The target was ribose 5-phosphate isomerase B.

Target sequence: MHNLPDKVFLGGDHGGFKLKKRLVETLPQLFPQLQFEDLGTYDDSSVNYPEYAAKVATRVSKGEGLGILICGSGIGVCITANKFSNVRAALAWDLTSARLSREHNNANILCLGERLLDPDLAIEICKTWLRTDFEGGRHQIRVDMIHELEKGQSGGAS

Starting minibinder sequence: GTYLERQLVNLKALRAKTLQRIASSKANAKSKRIARQNVRVEIKQRIIDAKEDQAEVEAAGGSLELQRKFEAWAEEDSALFFEKIVSSLEAGQQ

Co-folded model of the target and the binder:
């Protein structure tokens, strides 16, 4: 049994719209125990990716679930999401990076680049990411150090 | 042998078995190339992981309990991961 939250929020800009739509149509069938909520954008009209990354990151920052963000490269949404407290957004581009982002980094937001990924591989990345548990152990120590840096240096080694 | 030595033997065998299954698949050439690349990247990373696990075992004085935990985790996780690569390749033949 995976230790997943019961909600997954999706978001992205126009550059990730087609992949996001495909994920919204596909993932609920594969994960009927999860509730998927699309926070936009809702068509392919040009928009500013930080707006939509922020919508997802706000929900994840509050502990309401996991997130999946898609833009052209995935990089901009990842940068934006990581500005939010309690967020650990990770870009994934293959099955190994998807696995490591969960097992080692306890990522709570997955970022994808539609222009850089085969759509079938992107679906497999999401399946891997949603099914993979955090390993803990030495990796928990490193995740805690990230949060100490976020709190303004009280526990960080540097 | 050491935990690392055992893991290297296991990973070499798993790589060979998985690559053979990909070669035998009826999937198209692009799908097979992607699957082979996923295997190659994954094996390299698991070797790195095994080296870090070995270092942690040595720091713990050669703890047999820690070795057994790492072995159990690595065996289950790797078998599932490589099976998913092959299963996804075969499912894509729909």
């Amino acid at each position: 049994m995976h230790n997943l939250p019961d909600k997954v929020f999706l978001g992205g800009d126009h550059g990730g719209f087609k992949l996001k739509k495909r994920l919204v149509e596909t993932l609920p069938q594969l994960f009927p125990q999860l509730q998927f909520e699309d926070l936009g954008t809702y068509d392919d009209s040009s928009v500013n990716y930080p707006e939509y990354a922020a919508k997802v990151a706000t929900r994840v920052s509050k502990g309401e679930g996991l997130g999946i963000l898609i833009c052209g490269s995935g990089i901009g949404v990842c940068i934006t999401a990581n500005k939010f407290s309690n967020v650990r957004a990770a870009l994934a581009w293959d099955l190994t990076s998807a696995r490591l982002s969960r097992e080692h980094n306890n990522a709570n937001i997955l970022c994808l680049g539609e222009r850089l990924l085969d759509p079938d591989l992107a679906i497999e990345i999401c399946k891997t990411w949603l099914r993979t548990d955090f390993e803990g152990g030495r990796h928990q120590i490193r995740v805690d150090m990230i949060h100490e840096l976020e709190k303004g240096q009280s526990g960080g080694a540097s | 042998g050491t935990y690392l030595e055992r893991q290297l033997v296991n990973l070499k065998a798993l790589r060979a078995k998985t690559l053979q299954r990909i070669a035998s698949s009826k999937a198209n050439a692009k799908s097979k190339r992607i699957a082979r690349q996923n295997v190659r990247v994954e094996i390299k990373q698991r070797i790195i992981d095994a080296k870090e696990d070995q270092a942690e075992v040595e720091a713990a004085g050669g703890s047999l309990e820690l070795q057994r935990k790492f072995e159990a985790w690595a065996e289950e996780d790797s078998a599932l991961f490589f099976e998913k690569i092959v299963s996804s390749l075969e499912a894509g033949q729909q």

All structures and effects on binding described here were computed, not measured.

The first trial changed Trp73 to Gln in the binder's third helix, where the tryptophan rested against the target's Glu103 and Glu135. The variant was expected to bind more weakly than the parent sequence, meaning the best design so far. It could not be placed on the target with confidence, perhaps because glutamine lacks the broad packing surface of an indole ring. Trp73 was kept.

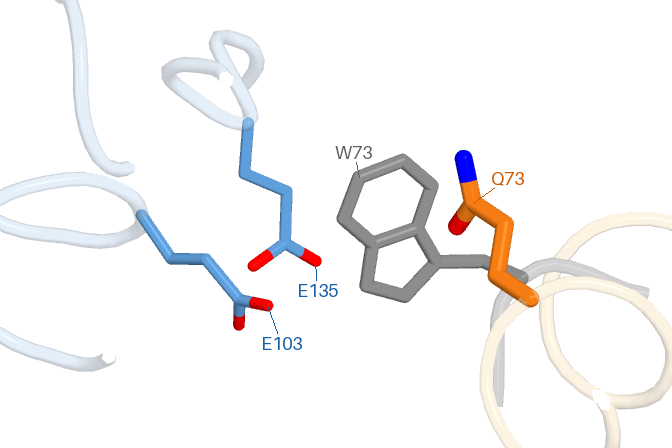
Trp73 to Gln, with the old side chain in gray, the new one in orange, and target residues Glu103 and Glu135 in blue. Throughout, dashed lines are the polar contacts of just the one model drawn; only those that persist from model to model count as bonds in the text.

Farther along the third helix, Ser88 formed a hydrogen bond with the target's Glu124. Changing Ser88 to Leu left the binder's predicted hold looser than that of the parent sequence, and no reliable complex emerged. Leucine cannot make the side-chain hydrogen bond, and in this sequence nothing seemed to compensate. The substitution was set aside.

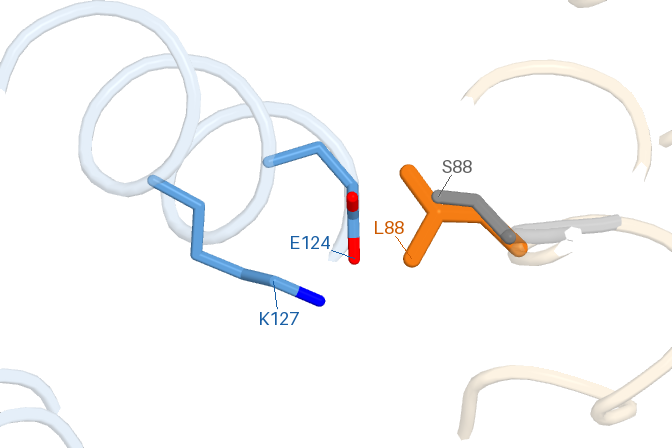
Ser88 to Leu, overlaid on the parent's pose near target residues Glu124 and Lys127.

The next trial changed Glu76 to Lys, reversing a third-helix charge that had no stable contact with the target. The sequence containing it was predicted to bind more tightly and became the parent sequence. Lys76 found no lasting partner in this model either, so direct contacts did not explain the gain.

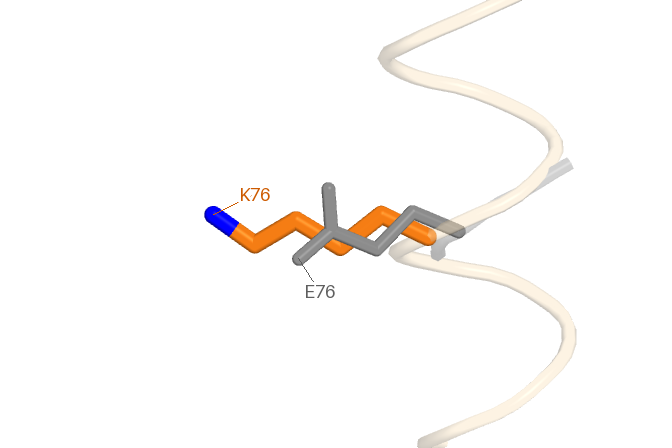
Glu76 to Lys, with no target residue near enough to be drawn.

In the binder's second helix, Asp49 formed a salt bridge with the target's Arg99. With Asp49 to Glu in place, the binder was predicted to outperform the parent sequence by a wide margin. Glu49 kept the bridge and reached the target's His104, though it also approached the like-charged Glu103. Elsewhere, binder Ile34 settled against target Asp118 and Leu121, and binder Asn38 gained a hydrogen bond to the backbone of target Leu95. The extra methylene group may have helped the helix seat itself in this particular sequence. Glu49 was carried forward.

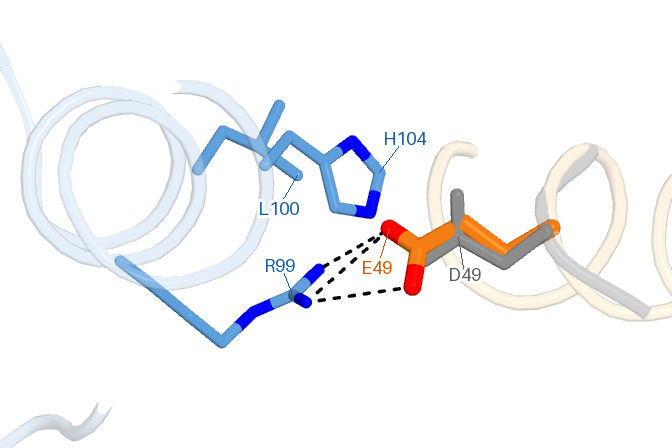
Asp49 to Glu beside target residues Arg99, Leu100 and His104.

Asn38 to Ile then replaced the second-helix residue that both touched the target's Leu95 and bonded to its backbone. In the model, this appeared to impair binding severely. Ile38 made no persistent contact, and although binder Trp73 gained target Asp133, binder Lys30 and Ile34 lost their grip on the target's Asp118 and Leu121 patch. The amide had probably positioned this end of the helix in a way that a hydrocarbon could not. Asn38 stayed.

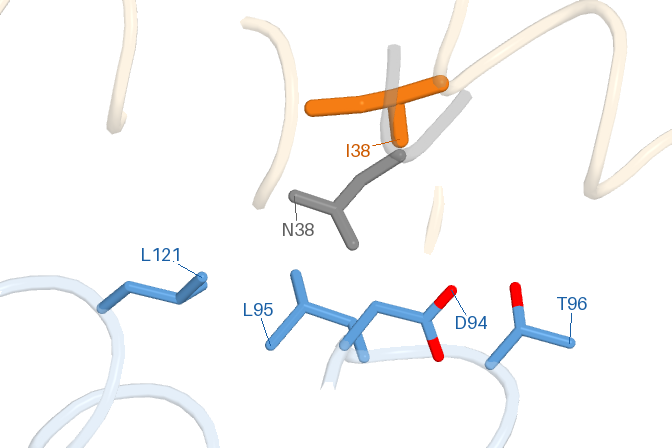
Asn38 to Ile among target residues Asp94, Leu95, Thr96 and Leu121.

Trp73 to Arg exchanged the binder ring lying against the target's Glu103 and Glu135 for a positive charge. This variant was expected to bind far more weakly than the parent sequence and was dropped. No dependable binding geometry was found. Arginine could in principle pair with either glutamate, but the results for both arginine and glutamine suggested that the site favored a large, flat ring.

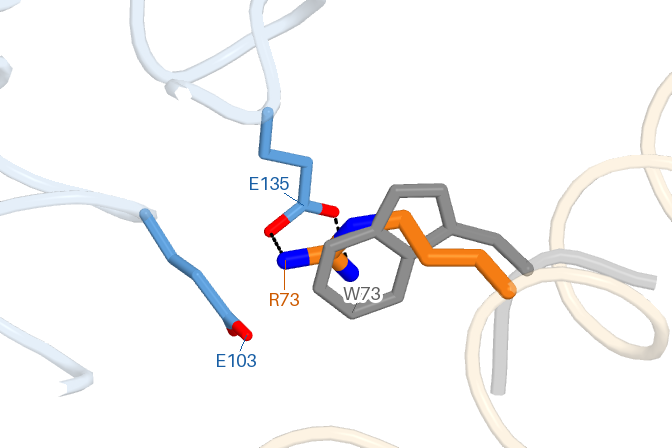
Trp73 to Arg beside target residues Glu103 and Glu135.

Arg46, in the binder's second helix, leaned against the target's Arg99 despite their shared charge. Changing Arg46 to Gln left the computed hold much looser, so arginine was retained. Gln46 only grazed Arg99, while binder Lys30 lost its salt bridge to target Asp118 and binder Ile34 left target Asp118 and Leu121. Any relief from repulsion was apparently outweighed by poorer seating of the helix.

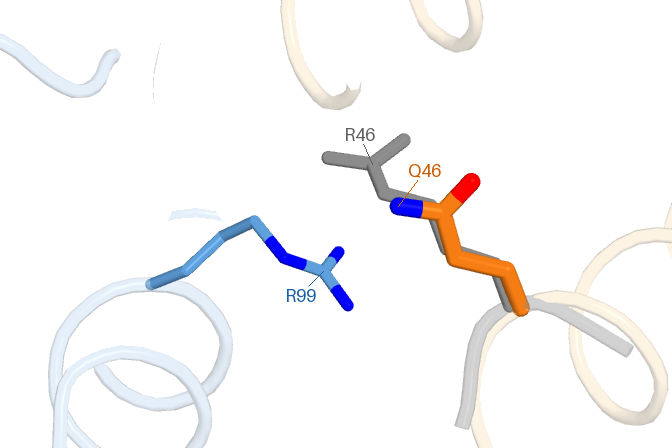
Arg46 to Gln next to target residue Arg99.

Phe81 to Ile altered a third-helix residue that packed against the target's Leu95 and Arg99. The resulting sequence was predicted to bind far more loosely than the parent sequence, and its placement was uncertain. The smaller, beta-branched isoleucine probably could not cover the surface spanned by the phenyl ring. Phe81 remained.

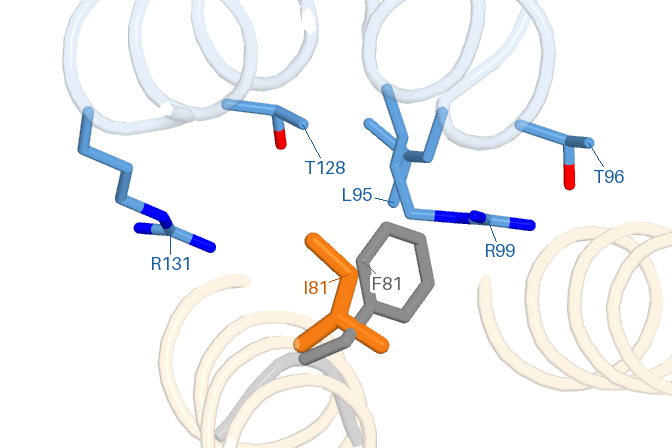
Phe81 to Ile, overlaid on the parent's pose with target residues Leu95, Thr96, Arg99, Thr128 and Arg131.

Val41 of the second helix sat against the target's Thr96. With Val41 to Lys in place, the binder fell far short of the parent sequence in predicted binding. No convincing complex was obtained, plausibly because a long, charged side chain fitted poorly where a compact nonpolar one had been. Valine was kept.

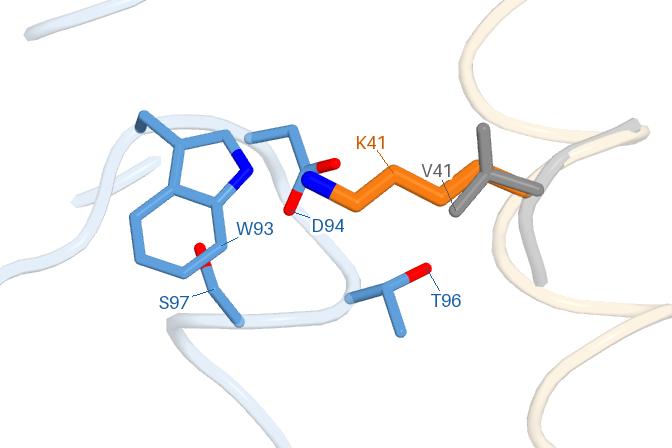
Val41 to Lys, overlaid on the parent's pose with target residues Trp93, Asp94, Thr96 and Ser97.

Glu52 to Gln neutralized a second-helix residue that formed a salt bridge with Arg138 in a target loop. The substitution appeared to reduce modelled binding greatly and was not adopted. The variant had no well-defined position on the target. Because glutamine is nearly the same size as glutamate, the missing charge was the likely cause.

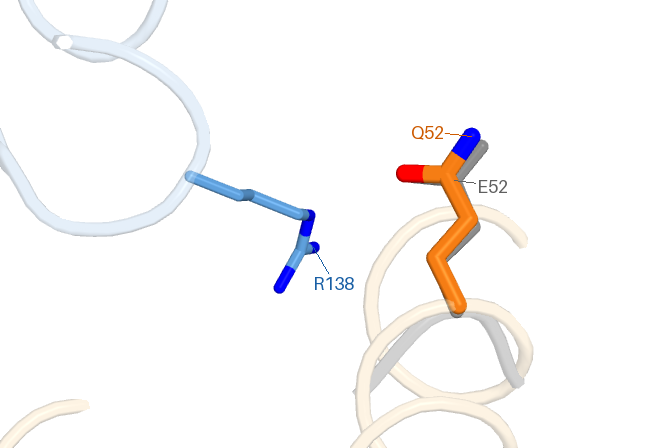
Glu52 to Gln, overlaid on the parent's pose beside target residue Arg138.

Ser88 to Leu was next made in the parent sequence carrying Lys76 and Glu49, where the serine touched target Glu124 and hydrogen-bonded to both it and target Lys127. The variant was expected to bind far more tightly and became the parent sequence. Leu88 lay against the target's Asp120, Leu121 and Glu124, while binder Ser87 took up a hydrogen bond to Glu124. Binder Trp73 also reached target Phe134, and binder Asp77 formed a salt bridge with target Arg99. In exchange, binder Arg46 and Phe81 stopped packing against Arg99, and binder Ile85 left target Leu95. Leucine probably supplied a useful nonpolar contact, but its opposite effect earlier implied that the benefit depended on the rest of the binder.

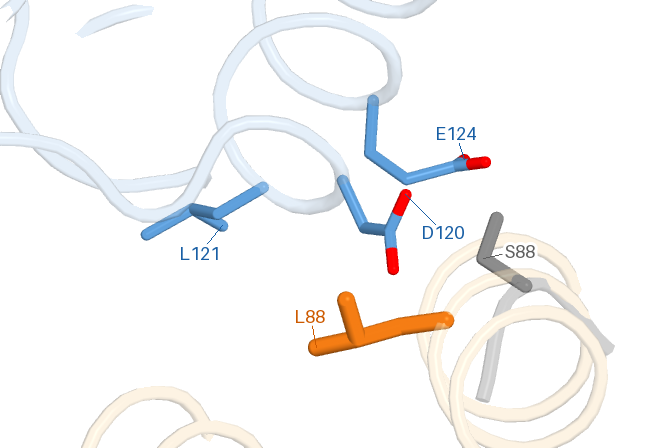
Ser88 to Leu, with the old binder overlaid on the new pose near target residues Asp120, Leu121 and Glu124.

One helical turn away, binder Lys84 touched the target's Lys127 and lay near its Arg131, both also positive. Changing Lys84 to Ala left the predicted hold tighter, and the substitution was carried forward. Ala84 nestled against target Leu95, and binder Ile85 regained its contact there. Removing charge repulsion and bulk probably let the third helix fit more closely.

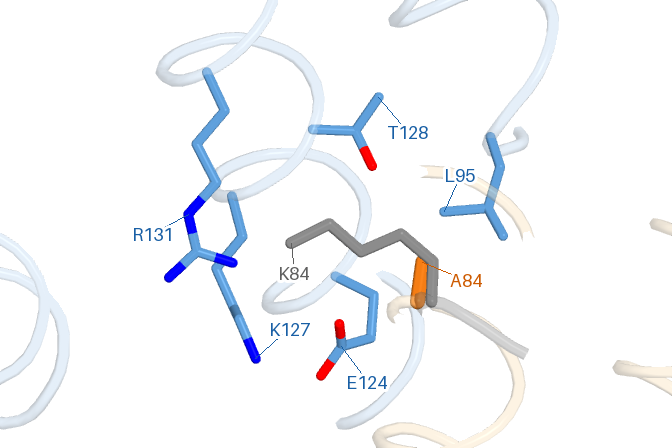
Lys84 to Ala among target residues Leu95, Glu124, Lys127, Thr128 and Arg131.

Phe70 to Leu changed a third-helix residue that only brushed the target's Glu135 and Arg138. The sequence containing it was computed to bind much more loosely than the parent sequence, so Phe70 stayed. Leu70 still skimmed Glu135. Binder Lys30 and Ile34 lost target Asp118, while binder Arg46 and Phe81 regained packing with target Arg99, and Phe81 also met target Thr96. The binder may have shifted, but the slight contacts at position 70 did not explain so large an effect.

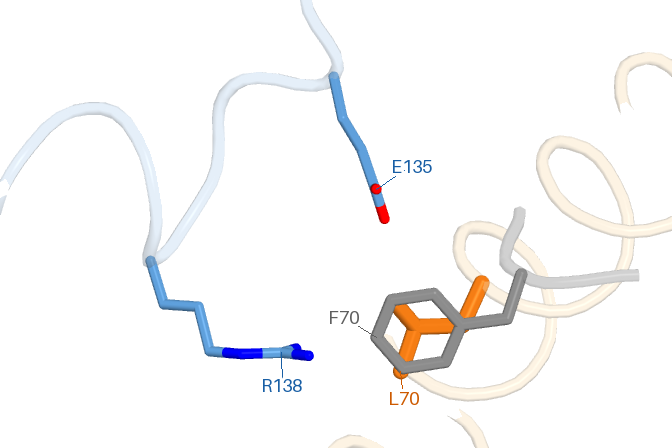
Phe70 to Leu near target residues Glu135 and Arg138.

Glu42, in the second helix, made hydrogen bonds to the target's Thr96, one involving backbone, and a salt bridge to its Arg99. With Glu42 to Pro in place, the binder was predicted to underperform the parent sequence badly, and it could not be positioned reliably. Proline removes the carboxylate and tends to disrupt helices, and either effect could have contributed. The substitution was discarded.

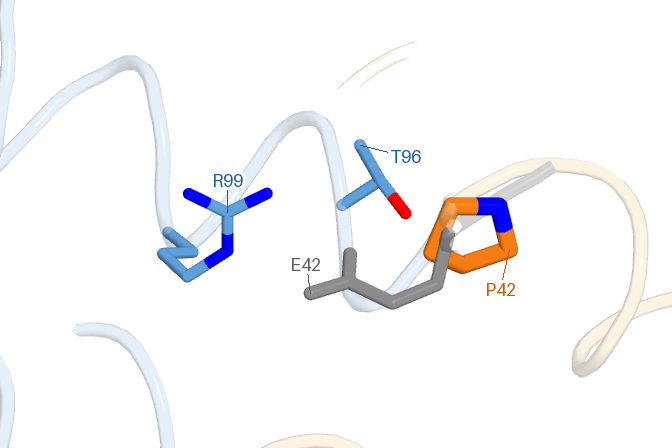
Glu42 to Pro, overlaid on the parent's pose with target residues Thr96 and Arg99.

Glu49 to Asp restored the starting residue where the binder's glutamate paired with target Arg99, touched His104 and lay near Glu103. This appeared to have essentially no effect on predicted binding. Asp49 kept the salt bridge, giving up both the His104 contact and the unfavorable approach to Glu103. The longer side chain may have mattered less once Leu88 and Ala84 were present. The parent sequence kept Glu49.

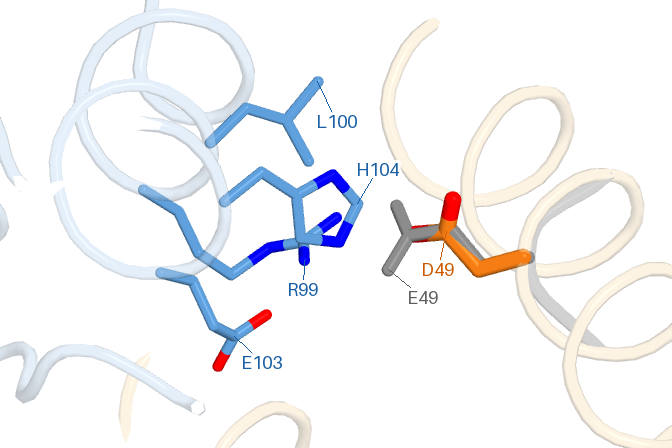
Glu49 to Asp beside target residues Arg99, Leu100, Glu103 and His104.

Glu42 to Ala revisited the binder residue bonded to the target's Thr96 and Arg99. The variant was expected to bind far more weakly than the parent sequence, and it yielded no trustworthy complex. Since alanine suits helices well, the loss of the carboxylate's bonds was the simplest explanation for both this result and the one with proline. Glu42 was retained.

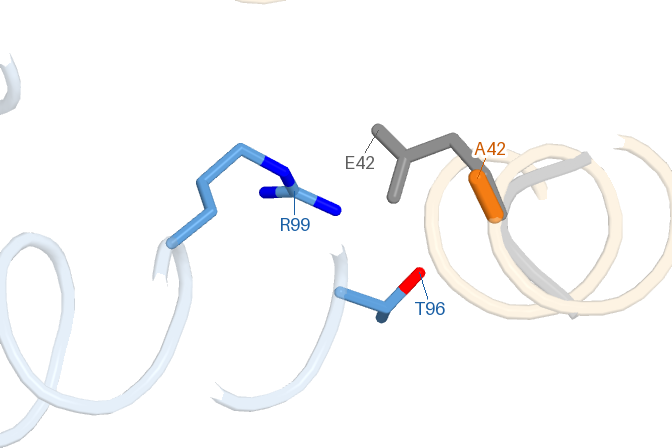
Glu42 to Ala, overlaid on the parent's pose with target residues Thr96 and Arg99.

Ile34 of the second helix lay across the target's Asp118 and Leu121. Changing Ile34 to Glu left the modelled hold much looser than that of the parent sequence, so isoleucine stayed. Glu34 found no steady partner, binder Lys30 lost Asp118, and binder Asn38 lost its hydrogen bond to target Leu95. Binder Arg46 and Phe81 gained packing around target Arg99, and Phe81 also reached target Thr96. The new carboxylate was probably repelled by Asp118 and ill suited to the nonpolar Leu121.

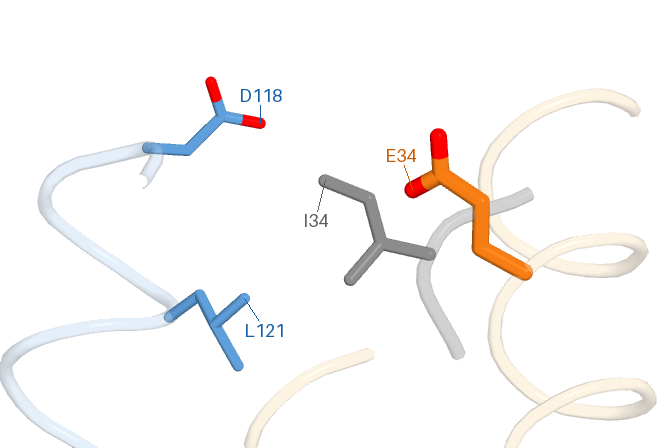
Ile34 to Glu near target residues Asp118 and Leu121.

Leu88 to Lys placed a positive charge where the third-helix leucine contacted the target's Asp120 and Leu121. This sequence was predicted to bind far more loosely than the parent sequence and was not kept. Its arrangement on the target was unresolved. Despite the acidic residues nearby, lysine apparently could not replace leucine's nonpolar fit.

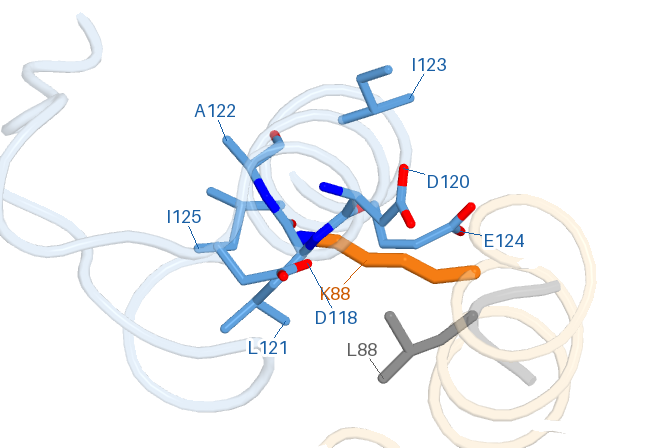
Leu88 to Lys, overlaid on the parent's pose among target residues including Asp118, Asp120, Leu121 and Glu124.

The best design overall combined Asp49 to Glu, Glu76 to Lys, Lys84 to Ala and Ser88 to Leu. It was predicted to bind far more tightly than the starting sequence, and its interface was modelled with confidence. In that complex, binder Lys76 formed a salt bridge with target Asp133, which had not been evident when the lysine was introduced.

Final sequence: GTYLERQLVNLKALRAKTLQRIASSKANAKSKRIARQNVRVEIKQRIIEAKEDQAEVEAAGGSLELQRKFEAWAEKDSALFFEAIVSLLEAGQQ

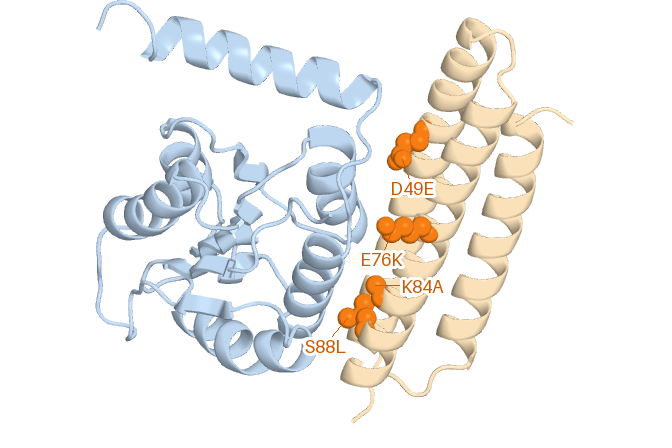
The final complex, with the target in pale blue, the binder in pale orange, and side chains that differ from the start as orange spheres.

Taken together, the predictions favored a binder that met the target's arginines with acidic side chains from its second helix: Glu42 for Arg99 and nearby Thr96, Glu52 for Arg138, and either glutamate or, in the final background, aspartate at position 49 for Arg99. They favored nonpolar binder residues at Ile34 and Leu88 around target Leu121, the latter only in a supportive sequence. Around target Leu95 and Thr96, they preferred the binder's compact Val41, small Ala84, aromatic Phe81 and hydrogen-bonding Asn38. Binder Trp73 was preferred against target Glu103 and the loop bearing Glu135, and binder Arg46, Phe70 and Lys76 were favored for less obvious reasons.

The predictions disfavored adding charge at binder positions 34, 41 and 88, removing the acids at 42 and 52, replacing the aromatic rings at 70, 73 and 81, and leaving a lysine at 84 beside the target's Lys127 and Arg131. They also supported retesting a substitution after the parent sequence had changed, since the same side chain could lower computed binding in one background and raise it in another.